# Substitutions in a nanobody designed against an Azospirillaceae protein

An N-terminal methionine, its backbone available for hydrogen bonding, marked the binding site on the target, a condensation domain-containing protein from Azospirillaceae (possibly one domain of it).

Target sequence: MDISEGSVFRRTTPGKIVETASVLSIANDSVGIPHVRFRVHYERVDTADELRTLALAAFSELFNERVLA

Starting nanobody (VHH): DVQLVESGGGLVQAGGSLRLSCAASGFTFSKYFMYWGRQAPGKGREWVSGINKGGNLTAYASSVKGRFTISRDNAKNTLYLQMNNLKPEDTALYYCARVDILNEDRVFHYWGQGTQVTVSS

Modelled complex:
Amino acid sequence: MDISEGSVFRRTTPGKIVETASVLSIANDSVGIPHVRFRVHYERVDTADELRTLALAAFSELFNERVLA
Amino acid sequence: DVQLVESGGGLVQAGGSLRLSCAASGFTFSKYFMYWGRQAPGKGREWVSGINKGGNLTAYASSVKGRFTISRDNAKNTLYLQMNNLKPEDTALYYCARVDILNEDRVFHYWGQGTQVTVSS
Repeated sequence: MDISEGSVFRRTTPGKIVETASVLSIANDSVGIPHVRFRVHYERVDTADELRTLALAAFSELFNERVLA
Repeated sequence: DVQLVESGGGLVQAGGSLRLSCAASGFTFSKYFMYWGRQAPGKGREWVSGINKGGNLTAYASSVKGRFTISRDNAKNTLYLQMNNLKPEDTALYYCARVDILNEDRVFHYWGQGTQVTVSS
């Protein structure tokens, strides 16, 4: 399975909050390091979705559970 | 001593295939996210493909998606790149890289010397 535009991943934080990440894009930064831009939805928390960016490797470490569409 | 040694490059005609290997030593290979990058003559380095520790999550630059396949064999400490349907614009020095994740915001790269891929028209 791959990390690409439209992919959805999930994690449960140490505080037991479930986060769902929807990948928007993967692009190099100015020095060539790939970064994932994604939208985070917080399950059962009354807050708006967030836009975040992480280096590709860091994203894969945190959000390693694929959510099938 | 951390070492990454790329091999499998060469001269190939457009439409052809090559398989690159990256032999890793001096560290626990299975603990690291790995990727392939490339640098064409007169250009900056660009990211090509990445793969997580277990090999179950992959990512590709849009220019190579559908043509290149990254894989790893953690028992052999080896990273691979299968390159199909090669184009002249794929001509570059190809590097593998180990990624150290320092925290959510900071990563550090350790890369090899590279192997040359030349695609003739």

All complexes were modeled, and the binding outcomes drawn from them were predictions rather than measurements. Numbering is sequential along each chain and follows no antibody scheme.

In the starting complex, binder T58 in CDR2 paired its backbone with target M1 and I3. Binder F33 in CDR1 rested on a target helix at L56, A57 and S60, while CDR3 reached both that helix and target I33, R52 and A55 in the strands. Each mutant was made from the best design so far, called the template.

## 1. Y35F/G54S

Compared with the starting template, Y35F/G54S produced tighter predicted binding. In CDR1, Y35 had made no stable contact, whereas F35 packed against target P34. Position 54 in CDR2 had no lasting contact as either residue. Removing the hydroxyl may have suited the ring to the nonpolar proline, although neither substitution was tested alone. Both were carried forward.

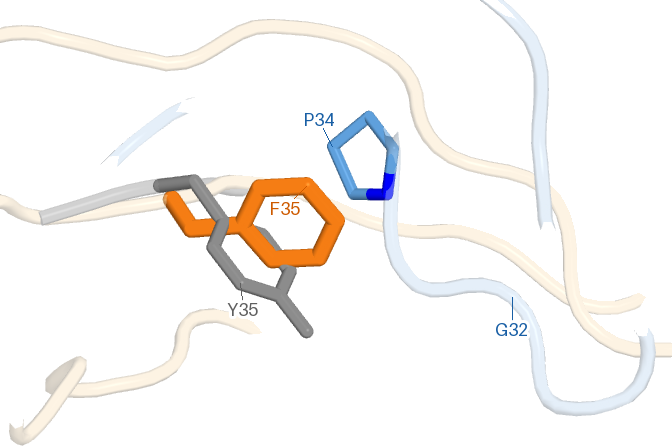
Y35F with target G32 and P34, showing the old side chain in gray, the new one in orange and target residues in blue. Dashes in these pictures mark polar contacts in a single prediction; some don't hold up in repeat predictions, and the text doesn't count them.

## 2. T58R

Binding computed for T58R was essentially unaltered. This CDR2 residue kept its backbone hydrogen bonds with target M1 and I3 but lost an additional bond to the M1 backbone. Main-chain pairing can accommodate different side chains, which probably explained the tolerance. The template was retained.

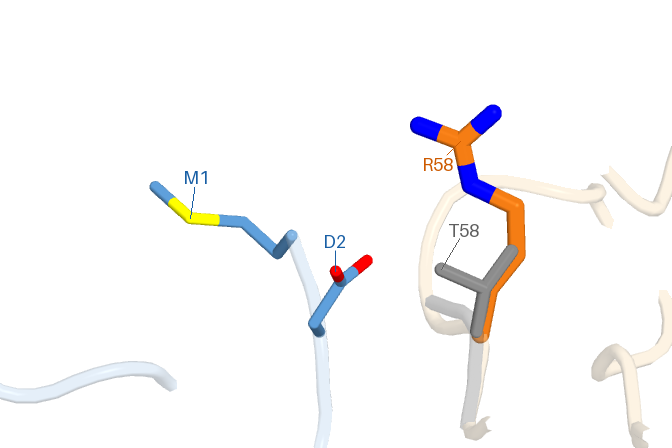
T58R with target M1 and D2.

## 3. F35S/L57R

F35S/L57R amounted to a predicted setback. In the template, F35 touched target P34, and L57 in CDR2 lay among target M1, I3, F9 and S60. The mutant could not be placed reliably, so its contacts were unknown. Serine may have removed useful nonpolar surface, or arginine may have brought charge into a largely hydrophobic patch. Neither substitution was kept.

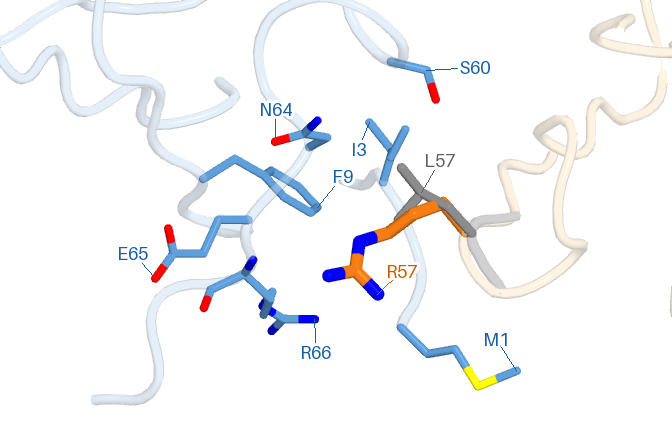
L57R with nearby target residues, including M1, I3, F9 and S60.

## 4. E104D/V107Q

When E104D/V107Q was tried, modeled binding dropped. In CDR3, E104 had formed a salt bridge with target R52 and touched target L62, while V107 had rested on target A55. No dependable arrangement emerged for the mutant. A shorter acid or a polar amide could have fitted these partly nonpolar surroundings poorly, but the effects were not separable. The template stood.

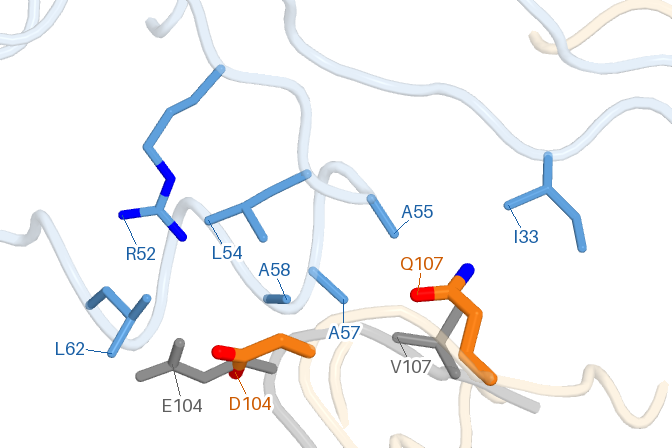
E104D/V107Q with nearby target residues, including I33, R52, A55 and L62.

## 5. L57F/E104W

The L57F/E104W mutant was predicted to bind far less avidly than the template. It enlarged both the leucine lying against target M1, I3, F9 and S60 and the glutamate beside target R52 and L62. Its position on the target was uncertain. One or both rigid aromatic groups may have been too bulky, and the pair was discarded.

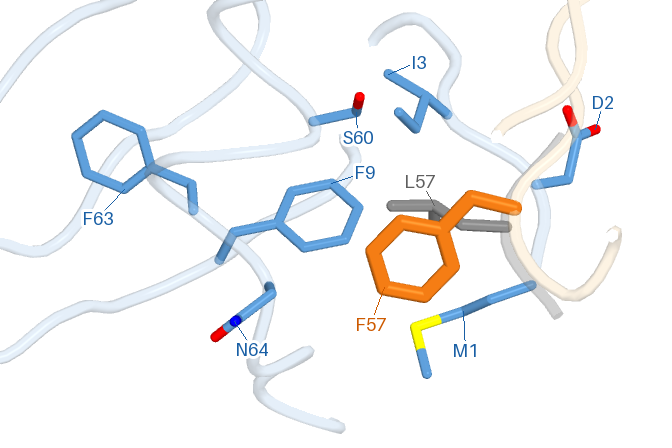
L57F with nearby target residues, including M1, I3, F9 and S60.

## 6. D105Y

Following D105Y, predicted affinity held. D105 in CDR3 had only grazed target L54, and tyrosine found no stable partner. Binder V107 gained a contact with target I33, without evident benefit. Position 105 appeared peripheral, and the template was unchanged.

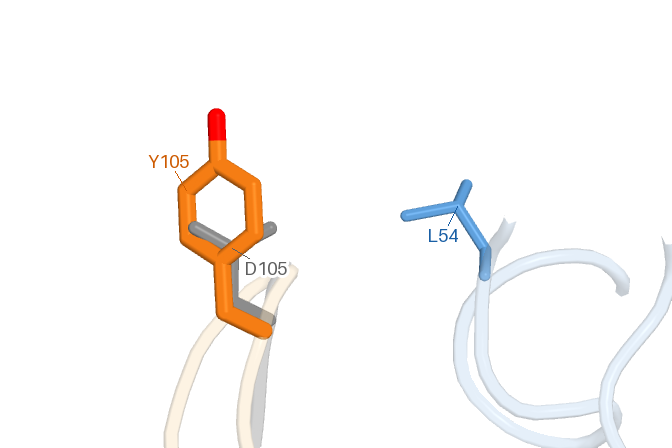
D105Y with target L54.

## 7. L102E

Relative to the template, L102E gave equivalent predicted binding. Neither leucine nor glutamate at this CDR3 position engaged the target consistently, which probably explained why the added charge mattered little. The substitution was not adopted.

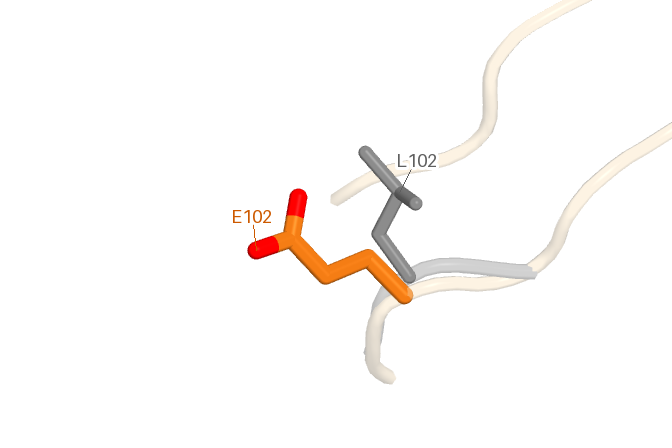
L102E, with no target residue close enough to be drawn.

## 8. N56M/I101F

Weaker binding was computed for N56M/I101F. N56 in CDR2 had shared a backbone hydrogen bond with target M1, and I101 in CDR3 had lain against target A57, A58 and E61. Modeling gave no trustworthy placement for the mutant. A phenyl ring might have crowded the target helix, though a cost from methionine could not be excluded. The template was retained.

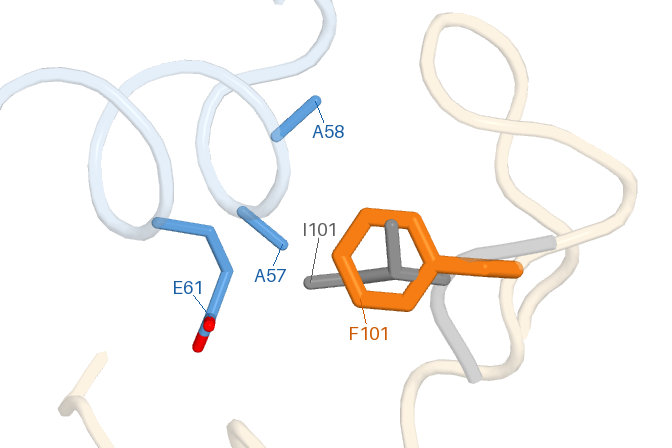
I101F with target A57, A58 and E61.

## 9. F108S

F108S represented a predicted improvement. This CDR3 position had no persistent target contact before or after. Elsewhere, binder F35 gained packing against target I33, and binder W47 in the framework lost its contact with target L56. Removing the ring may have let neighboring residues settle differently, but the contacts offered no direct explanation. F108S joined the template.

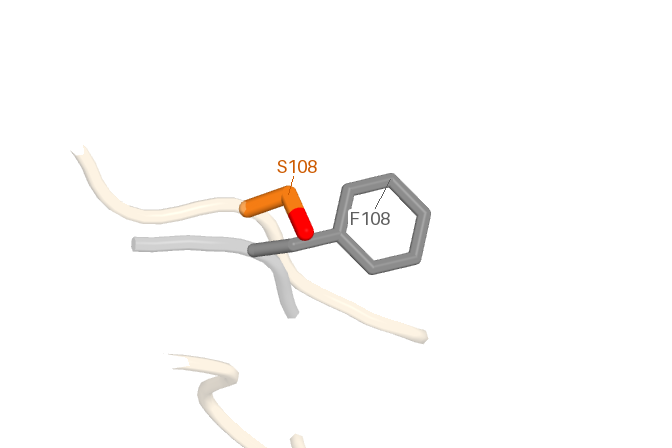
F108S, with no target residue close enough to be drawn.

## 10. H109A

When H109A was tried, modeled binding rose sharply. Both histidine and alanine at this CDR3 position packed against target I33, and binder I101 lost its contact with target E61, so the contacts alone did not account for the gain. A methyl group plausibly fitted the branched, nonpolar isoleucine better than a larger, polar imidazole did. H109A was carried forward.

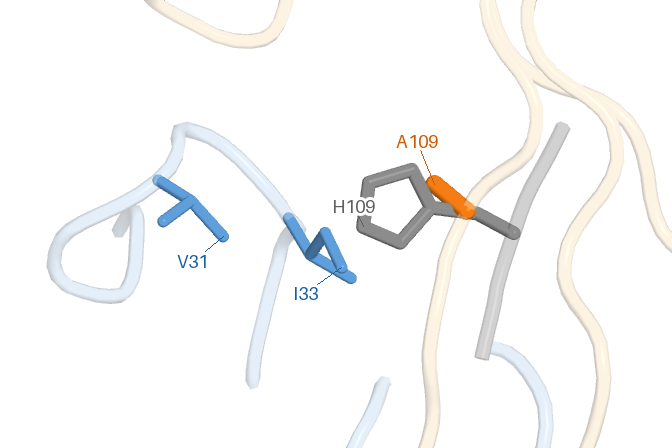
H109A with target V31 and I33.

## 11. F33Y

The F33Y mutant was expected to bind less avidly than the template. The CDR1 ring still lay on target L56, A57 and S60, and binder W47 regained its contact with target L56. No lost contact explained the decline. One possibility was that the added hydroxyl became partly buried without a hydrogen-bond partner to compensate for displaced water. F33 was retained.

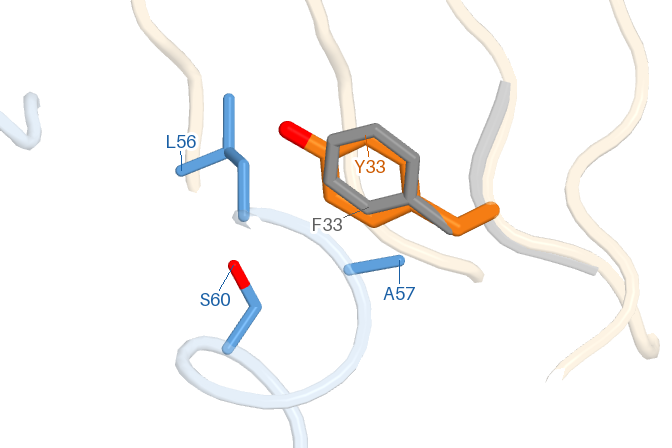
F33Y with target L56, A57 and S60.

## 12. N56L

After N56L, computed affinity held. Leucine in CDR2 preserved the hydrogen bond that asparagine had made with target M1. Because this bond joined the two backbones, the side-chain amide appeared dispensable. The template stayed as it was.

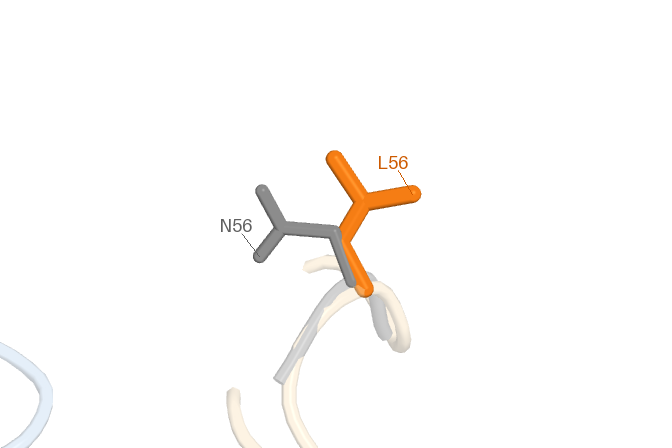
N56L, with no target residue close enough to be drawn.

## 13. E104L

E104L produced predicted binding equivalent to that of the template. The CDR3 residue gave up its salt bridge with target R52 and packed against target L62 instead. Either the hydrophobic contact offset the loss, or the charge pair had contributed little, as is common for exposed salt bridges. E104 remained in the template.

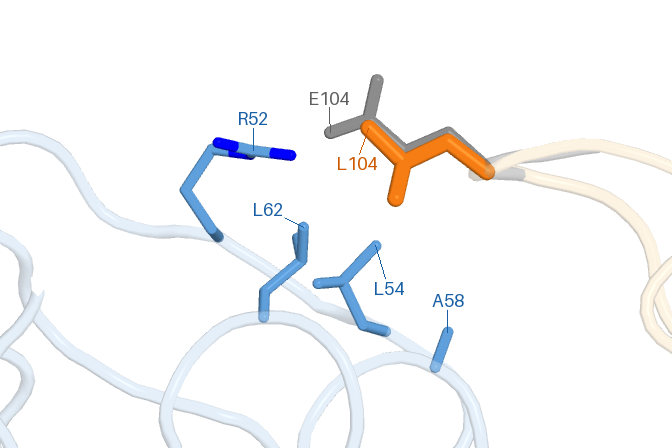
E104L with target R52, L54, A58 and L62.

## 14. F33L/A59M

Much weaker binding was computed for F33L/A59M. F33 had covered target L56, A57 and S60, while A59 in CDR2 had sat against target I3 and L56. The mutant yielded no reliable complex. Leucine may have covered the helix less well than the flat ring, and methionine may have overfilled a space suited to alanine. Their contributions were unresolved, and both were dropped.

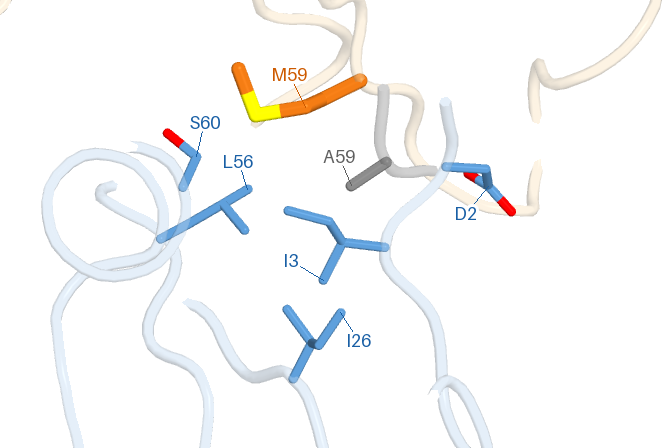
A59M with target D2, I3, I26, L56 and S60.

## 15. T58R

T58R, repeated on the updated template, was a neutral change in the model. Backbone pairing with target M1 and I3 persisted, and the additional bond to M1 was again lost. This time arginine formed a salt bridge with target D2, which binder Y60 also touched. These contacts brought no net predicted advantage, and T58 was kept.

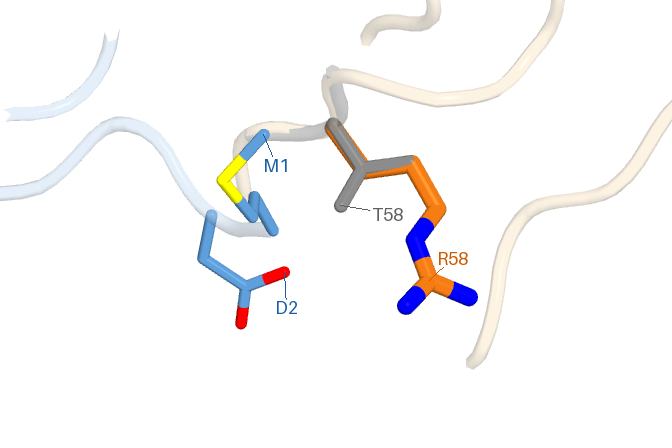
T58R with target M1 and D2.

## 16. F35M

When F35M was tried, modeled binding held steady. Methionine kept the CDR1 packing against target I33 and P34, suggesting that a sizable nonpolar side chain sufficed without aromaticity. Binder W47 and I101 gained contacts with target L56 and A58, respectively, while binder A59 and W111 lost theirs with target I3 and I33. The template kept F35.

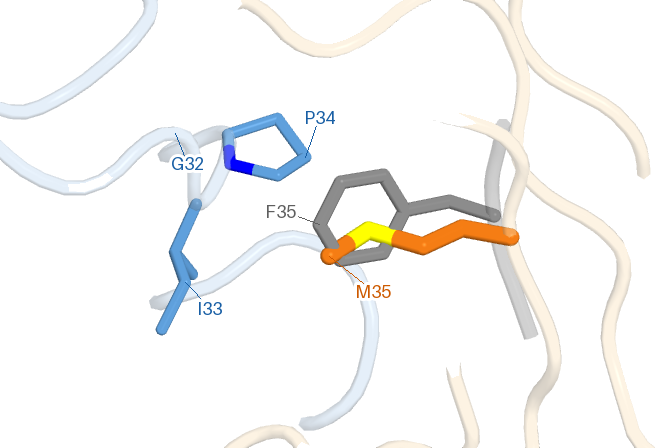
F35M with target G32, I33 and P34.

## 17. D105T

The D105T mutant was predicted to bind about as well as the template. The marginal CDR3 contact with target L54 disappeared, and binder W111 in the framework no longer touched target I33. As with tyrosine, the result suggested that position 105 contributed little. The substitution was not adopted.

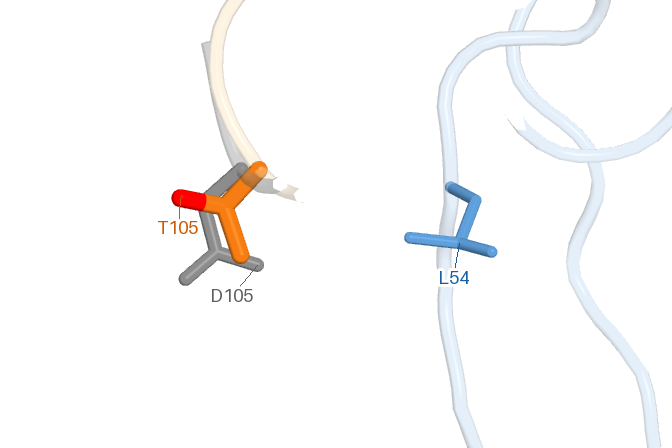
D105T with target L54.

## Final design and preferences of the target

The best design was mutant 10, which carried Y35F/G54S/F108S/H109A. Its interface was modeled with confidence, and its predicted binding was far better than that of the starting nanobody.

Final sequence: DVQLVESGGGLVQAGGSLRLSCAASGFTFSKYFMFWGRQAPGKGREWVSGINKSGNLTAYASSVKGRFTISRDNAKNTLYLQMNNLKPEDTALYYCARVDILNEDRVSAYWGQGTQVTVSS

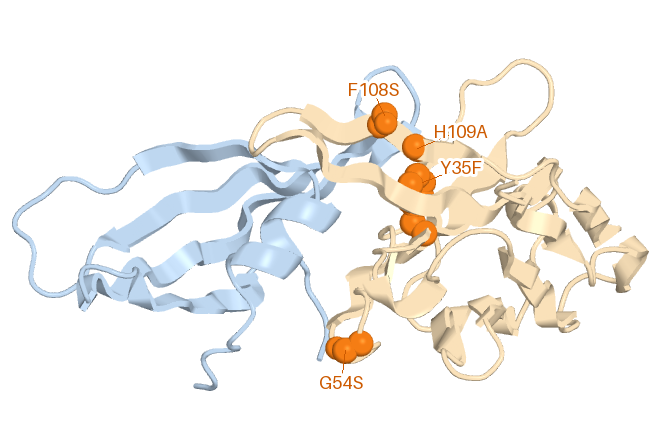
The final complex, with the target in pale blue, the binder in pale orange and side chains that differ from the start as orange spheres.

The predictions favored nonpolar side chains of suitable size around target I33 and P34, a patch covered by binder F35, W47, V107, A109 and W111. Alanine in place of histidine at binder position 109 gave the largest gain, and phenylalanine and methionine served about equally at 35. Serine was preferred to phenylalanine at 108, apparently through an indirect effect.

On the target helix, the models preferred phenylalanine to tyrosine at binder position 33. Binder V99 and I101 added packing against target A57, and binder K53, which was never varied, formed a salt bridge with target E61. The target N terminus was held by the backbones of binder residues 56 and 58, which tolerated leucine and arginine, respectively, and by packing from binder L57 and A59. Single substitutions at binder positions 102, 104 and 105 made little difference, as did gaining a salt bridge to target D2 or trading away the one to target R52.

The predictions argued against adding a hydroxyl to binder F33. With less certainty, because these substitutions came in pairs, they also disfavored extra bulk at binder positions 57, 59 and 101, tryptophan or aspartate at 104, loss of the ring at 33, and polar or charged replacements at 35, 57 and 107. Overall, they favored intact backbone pairing supported by closely fitted hydrophobic side chains.